# A Nanobody Against a Helical Face of CdiI

Binding a surface that mixes charged and greasy side chains poses a chemical problem: the binder must cover nonpolar patches without stripping water from charges it cannot pair. The CdiI immunity protein domain-containing protein of *Bacillus wiedmannii* offers such a surface, largely helical, with lysine and glutamate beside leucine and aromatic residues.

Target sequence: MDKIPPILLTNIDTLDAVFQFLAGTFHQDTFYEDALKELLEETHKEYLQDAIVFLSEFLKNDYSSEEKREYIRYSADGIYFEGLEITPLEWLENIVEILKQTVRVY

Starting nanobody: EVQLQESGGGLVQAGGSLRLSCAASGSISKYFQTGWYRQAPGKQREVVAVIYSSGGTIYVDSVKGRFTISRDNAKNTVYLQMNSLKPEDTAVYYCNVLSLSLPPEEEWGKGTLVTVSS

Computed backbone of the complex, before any changes:
Amino acid sequence: MDKIPPILLTNIDTLDAVFQFLAGTFHQDTFYEDALKELLEETHKEYLQDAIVFLSEFLKNDYSSEEKREYIRYSADGIYFEGLEITPLEWLENIVEILKQTVRVY
Amino acid sequence: EVQLQESGGGLVQAGGSLRLSCAASGSISKYFQTGWYRQAPGKQREVVAVIYSSGGTIYVDSVKGRFTISRDNAKNTVYLQMNSLKPEDTAVYYCNVLSLSLPPEEEWGKGTLVTVSS
């Protein structure tokens, strides 16, 4: 954890939770779909429910879209967003939707 | 976009068995999660069983040991074997598929009625 983007100067508990989730799940040398499969099959559902909450709070906060995109890129540093042809913000919105759809099983 | 059609529902006596099938109009191999849900009259739709592309399964507690979900990618079909049926299993059963694409792709079947008489 070398540098913390400026966005972390407020709402530290939410930002830390977002960082720990994204860095822990989408770490280096992992294709996003494989990382997501592992997360969905092996993670306690209570944590997935918590992640929906703190990721949604992050997506709705007052930071600019550019600040959010940079924080997502910093946190999910194993993801090559240019190859996916979507912004990091759009990517995270889709991740949250996937979590919501899979968690309803419980 | 695939279309899903359930079959195999009907009227059965308590203690009996039924096998539901969910036939897809195209390949189901891309869907990470396939499953069966049910909706009893006056209730919200609830999960019954899910099978992942890895073969892992999850069941709601009320059906564990009685129901078995399986998936045949070569036939583009998902199955639900229902044994030891109880009147409380009476519901419309729906199949569902979910991909991990961006955005995610989800499809629902039209449902098949299962009625379990005492």

Residues are numbered sequentially along each chain, not by an antibody scheme. All structures and binding changes here come from computation rather than experiment. Each round makes replacements in the template, the best design so far, and is compared with it.

## The CDR loops and the target helices

Round 1 combines Y52W and P104E, and predicted binding is reduced. Binder Tyr52 packs against target Glu41, and binder Pro104 against target Asn94, Glu97 and Ile98. The variant has no reliable pose, but a glutamate beside Glu97 could be repelled.

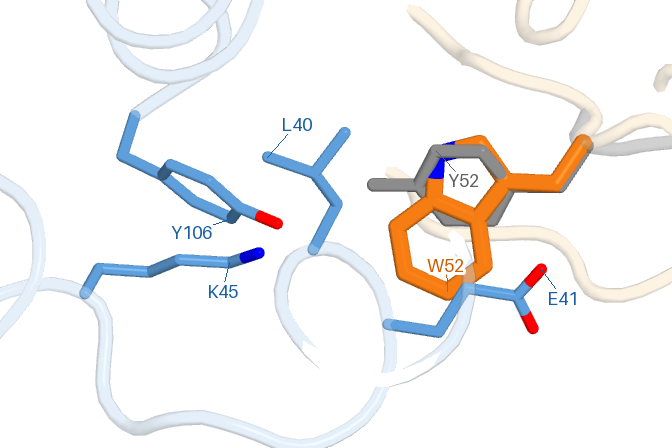
Y52W near target Leu40 and Glu41, with the old side chain gray, the new one orange and target residues blue. These views use one predicted model apiece and draw its polar contacts as dashes; a bond that most other predictions lack is treated as absent in the text.

Round 2, P103M with P104E, scores far below the template. Binder Pro103 only grazes target Asn94, yet the variant cannot be placed with confidence. Losing two consecutive prolines may loosen CDR3.

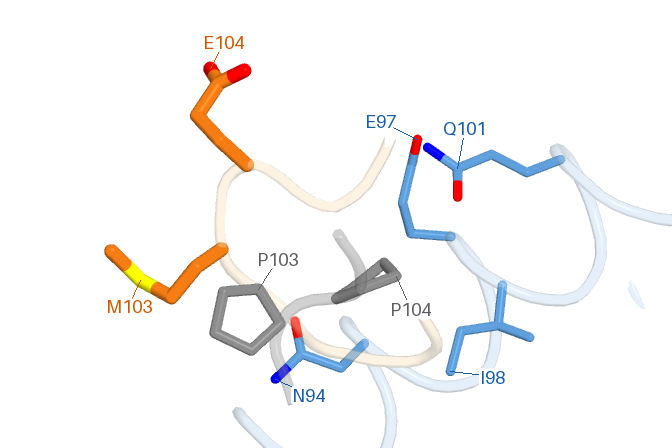
P103M and P104E near target Asn94, Glu97 and Ile98.

In round 3, F32Y and P103Y greatly reduce predicted binding. Binder Phe32 lies against target Lys37, Leu40 and Glu41 in the template. No dependable pose emerges, and this pair alone cannot show which replacement is responsible.

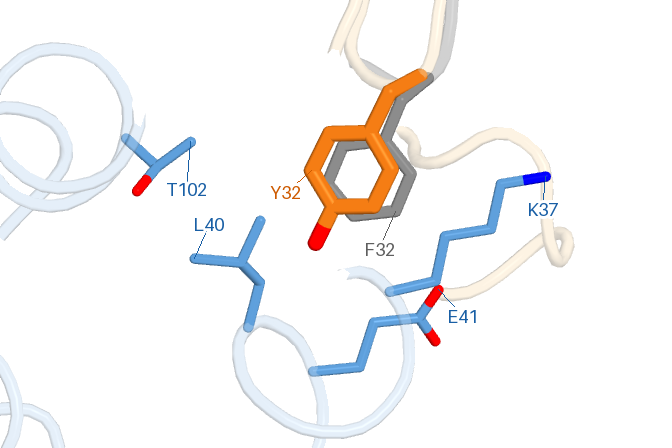
F32Y near target Lys37, Leu40 and Glu41.

Round 4 makes I58G, leaving predicted binding essentially unchanged. Binder Ile58 only brushes target Tyr106, so glycine, with no lasting contact, gives up little. The template stays.

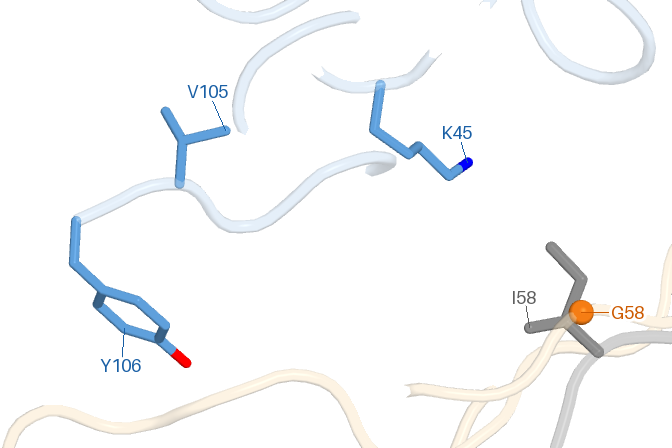
I58G near target Val105 and Tyr106.

With S54L and L102I in round 5, the modelled interface deteriorates sharply. Binder Ser54 hydrogen-bonds to target Glu41, which a leucine side chain cannot do. Binder Leu102 sits against target Tyr32, Ile86, Trp91 and Asn94, where isoleucine's earlier branching may fit poorly. The variant's pose is uncertain, and either change could matter.

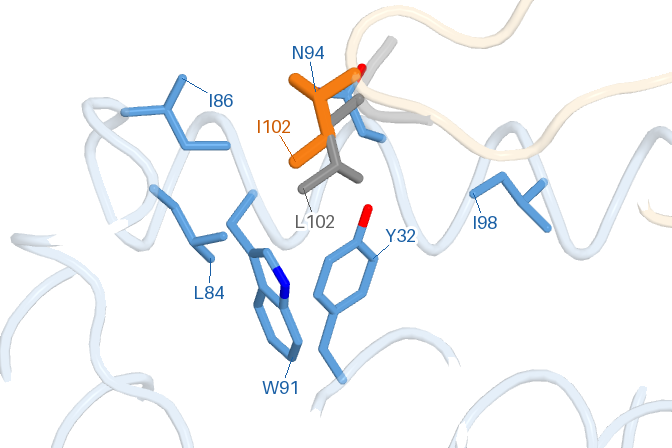
L102I near target Tyr32, Ile86 and Trp91.

Round 6 pairs L98F with L102S and is expected to give a much weaker binder. Phenylalanine may crowd target Gln101 and Thr102, which binder Leu98 touches, while serine offers the target's aromatic patch little nonpolar surface. No reliable pose is available to check either idea.

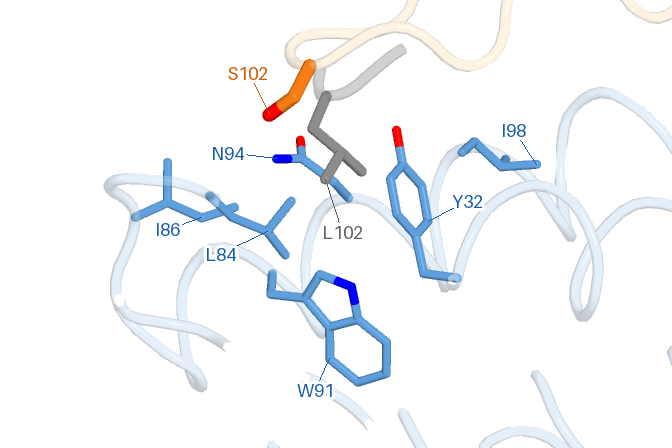
L102S near target Tyr32, Ile86 and Trp91.

## Around target Glu41, Arg104 and Tyr106

Round 7 makes F32Y alone, and predicted binding is improved. The ring keeps its contacts with target Lys37, Leu40 and Glu41 and adds a hydrogen bond to Glu41. That bond apparently outweighs the packing lost between binder Tyr52 and target Glu41, and between binder Leu102 and target Ile86. This becomes the template, and points to P103Y as the liability in round 3.

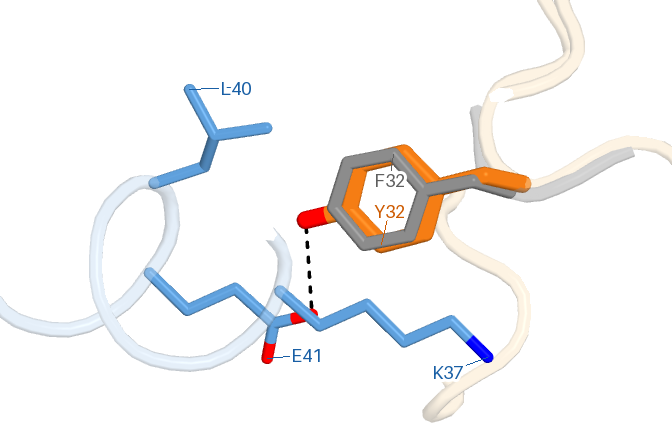
F32Y beside target Lys37, Leu40 and Glu41.

Round 8, Y52W with E106D, scores level with the template and is not kept. Tryptophan rests on target Glu41, which binder Tyr52 now only skims. Aspartate preserves the salt bridge to target Arg104 and touches Gln101, while binder Asn96 and Trp108 also reach Arg104. The extra contacts bring no net predicted gain, but tolerance of tryptophan here casts suspicion on P104E in round 1.

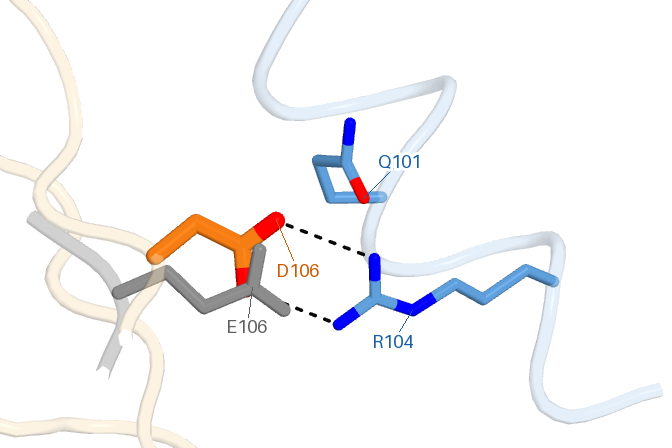
E106D beside target Gln101 and Arg104.

Round 9 introduces Y32F and Y52R, and the modelled interface improves. Binder Phe32 gives up the hydrogen bond to target Glu41 and adds contact with Thr102. The long, flexible binder Arg52 hydrogen-bonds to the target's Leu40 backbone and to Tyr106. This new template differs from the start only by Y52R, so arginine earns credit for the gain over that design.

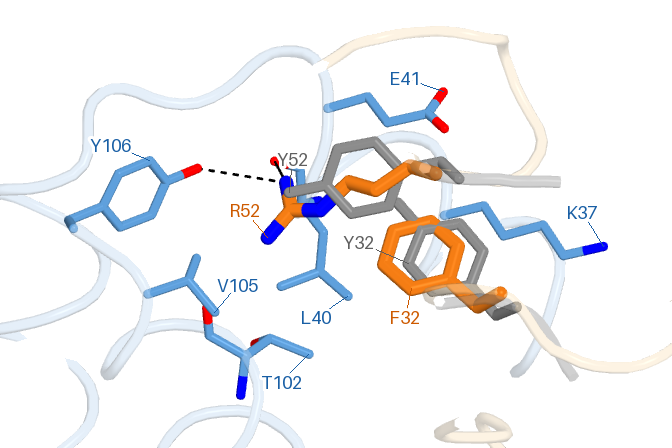
Y32F and Y52R near target Leu40, Glu41 and Tyr106.

R52G and E106D, in round 10, score far below the template, with no trustworthy pose. Glycine cannot make either of the arginine's hydrogen bonds. Since aspartate kept the bridge to target Arg104 in round 8, R52G is the likelier cause.

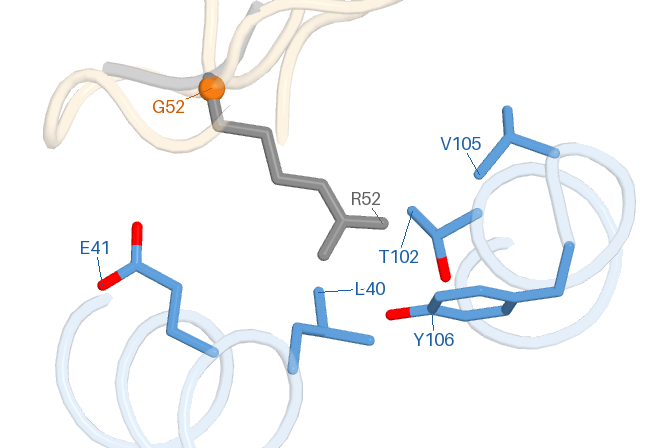
R52G near target Leu40 and Tyr106.

Round 11 makes I58G, and predicted binding is greatly reduced. In this template, unlike that of round 4, binder Ile58 packs against target Tyr106, which glycine scarcely reaches. Binder Glu106 also loses its salt bridge, and new contacts from binder Gln33, Val47 and Pro104 apparently fail to compensate. The cost of a replacement can depend on its neighbours.

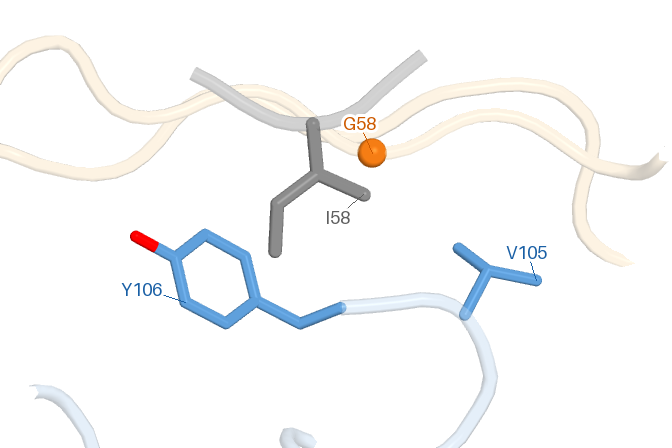
I58G beside target Val105 and Tyr106.

After E106R in round 12, the design is expected to be a far weaker binder. The replacement exchanges the salt-bridge partner of target Arg104 for another positive charge. Repulsion is a plausible explanation, though the variant has no well-defined pose.

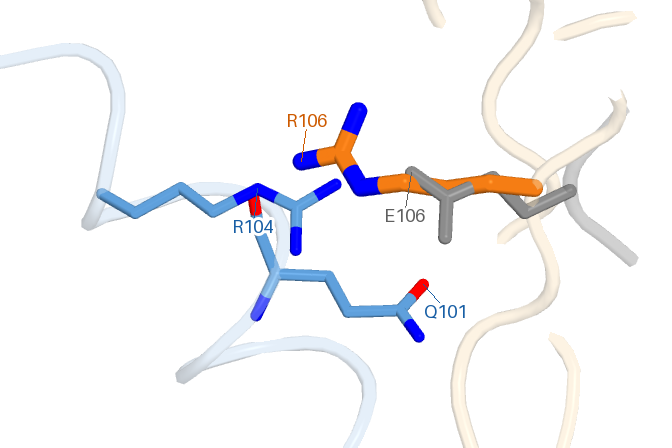
E106R near target Gln101 and Arg104.

Round 13 combines F32Y and Y59F and scores above the template, taking its place. Binder Tyr32 again hydrogen-bonds to target Glu41 and lies against Lys37 and Leu40, though contact with Thr102 is lost. Binder position 59 makes no persistent target contact with either side chain. Round 7 suggests that the hydroxyl at binder position 32 helps, but the two replacements are not separated here.

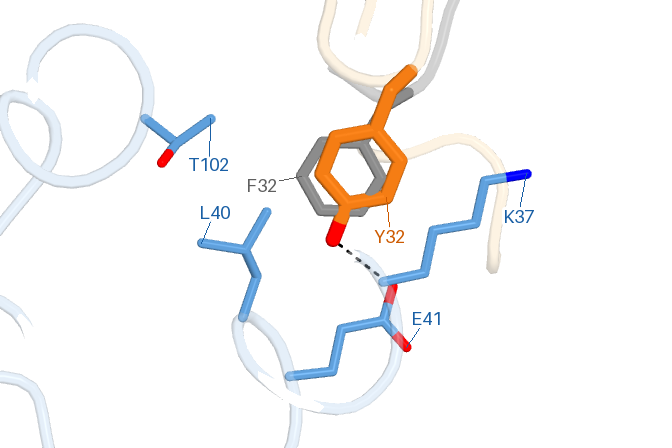
F32Y beside target Lys37, Leu40 and Glu41.

## The aromatic contacts and the CDR2 edge

In round 14, Y32I and L102S make the modelled interface deteriorate severely, leaving no credible pose. Isoleucine lacks both the ring that covers target Lys37 and Leu40 and the hydroxyl that pairs with Glu41. Serine removes the leucine resting on target Tyr32, Trp91 and Asn94. Either loss could be responsible.

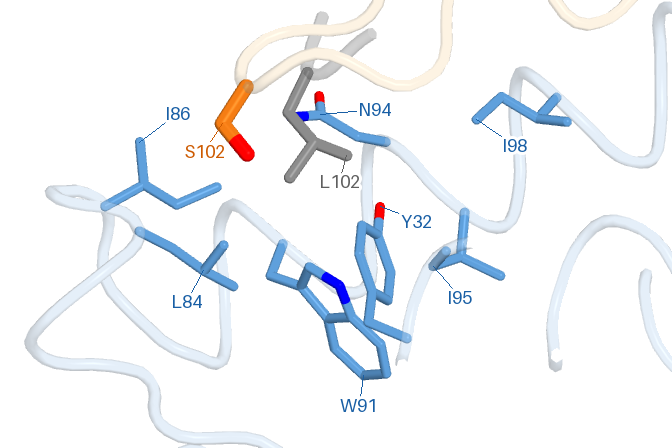
L102S near target Tyr32, Trp91 and Asn94.

Round 15 pairs S53D with I58G, and predicted binding is reduced. Binder Ser53 hardly meets target Lys37; aspartate forms a salt bridge with it, but also approaches the like-charged Glu41. Glycine surrenders the isoleucine's packing against target Val105 and Tyr106. Both the charge clash and the lost packing may contribute.

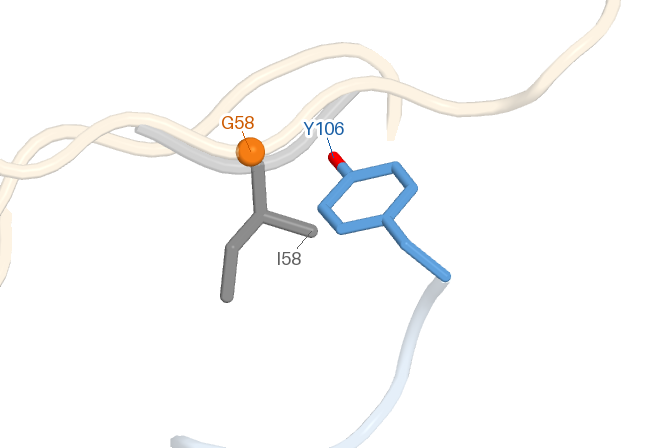
I58G beside target Tyr106.

S53D with E105Y, in round 16, scores below the template. Binder position 105 has no steady target contact before or after. Binder Asp53 bridges to target Lys37, and binder Arg52 to target Glu41, but Arg52 loses its bond to the Leu40 backbone. Binder Ser54 also loses its bond to Glu41, and binder Leu98 its contact with target Thr102. The new ion pairs may not repay the contacts they displace.

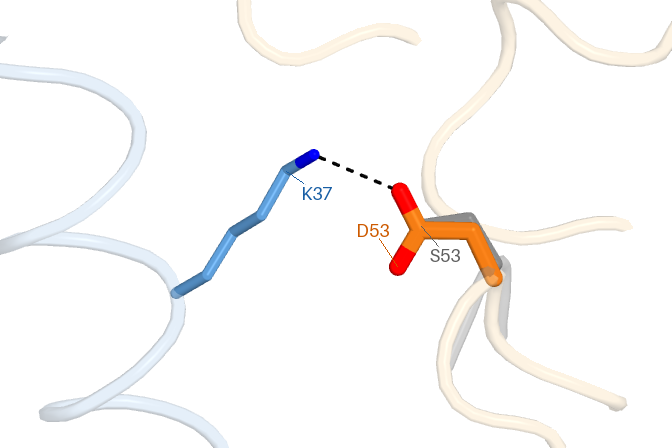
S53D beside target Lys37.

Round 17 makes I58G alone and is expected to yield a weaker binder. Packing against target Val105 and Tyr106 dwindles to a light touch on Tyr106. Binder Tyr32 and Gln33 gain contact with target Thr102, while binder Leu98 loses it and binder Pro104 leaves target Glu97. This suggests that Ile58 helps seat the nanobody, and that its loss could explain round 15 without S53D.

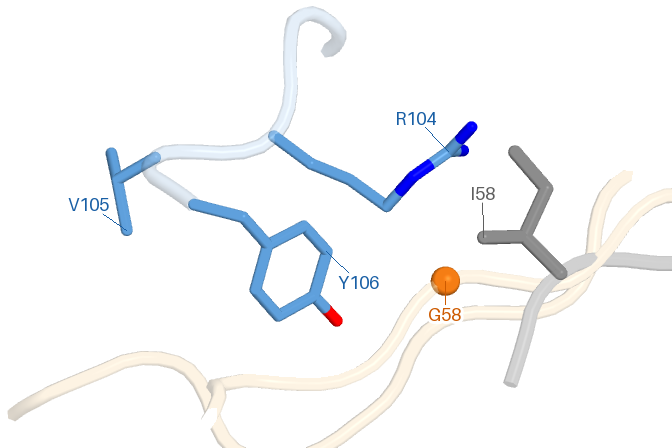
I58G near target Arg104, Val105 and Tyr106.

## The whole interface

The best design comes from round 13 and carries F32Y, Y52R and Y59F. It scores far above the start, and its interface is predicted with confidence.

Final nanobody: EVQLQESGGGLVQAGGSLRLSCAASGSISKYYQTGWYRQAPGKQREVVAVIRSSGGTIFVDSVKGRFTISRDNAKNTVYLQMNSLKPEDTAVYYCNVLSLSLPPEEEWGKGTLVTVSS

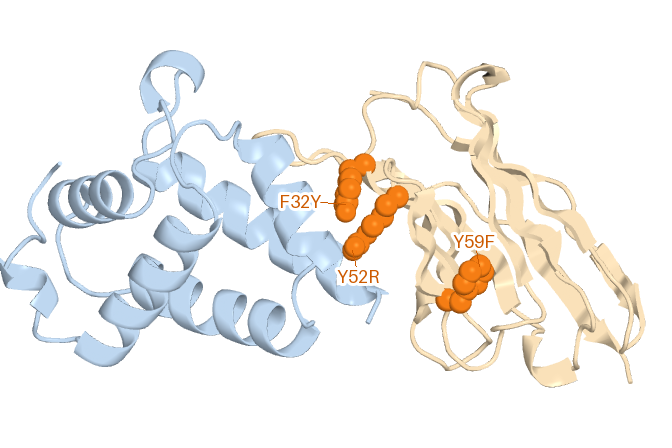
The final complex, with the target pale blue, the binder pale orange and side chains that differ from the start as orange spheres.

Around target Lys37, Leu40 and Glu41, the predictions favor nonpolar cover combined with hydrogen-bond donors: an aromatic ring at binder position 32, preferably tyrosine, arginine at 52 to reach the Leu40 backbone, and serine at 54 beside Glu41. They also favor aliphatic side chains against target Val105 and Tyr106, where binder Ile58 packs on both, and binder Val47 and Val50 on Val105.

In CDR3, the favored design keeps binder Leu98 against target Gln101 and Thr102, and binder Leu102 against target Tyr32, Trp91 and Asn94. Binder Leu100, never varied, covers target Glu33, Lys37 and Leu40, while binder Pro104 meets target Glu97 and Ile98. Replacements at 98, 102, 103 and 104 always fared poorly in the models, although all came in pairs.

The predictions argue against glycine at binder position 52, glycine at 58 once the isoleucine is packed, and a positive charge at 106, where an acidic residue suits target Arg104. They also counsel caution with acidic side chains near target Glu41 or Glu97, even when a new salt bridge forms.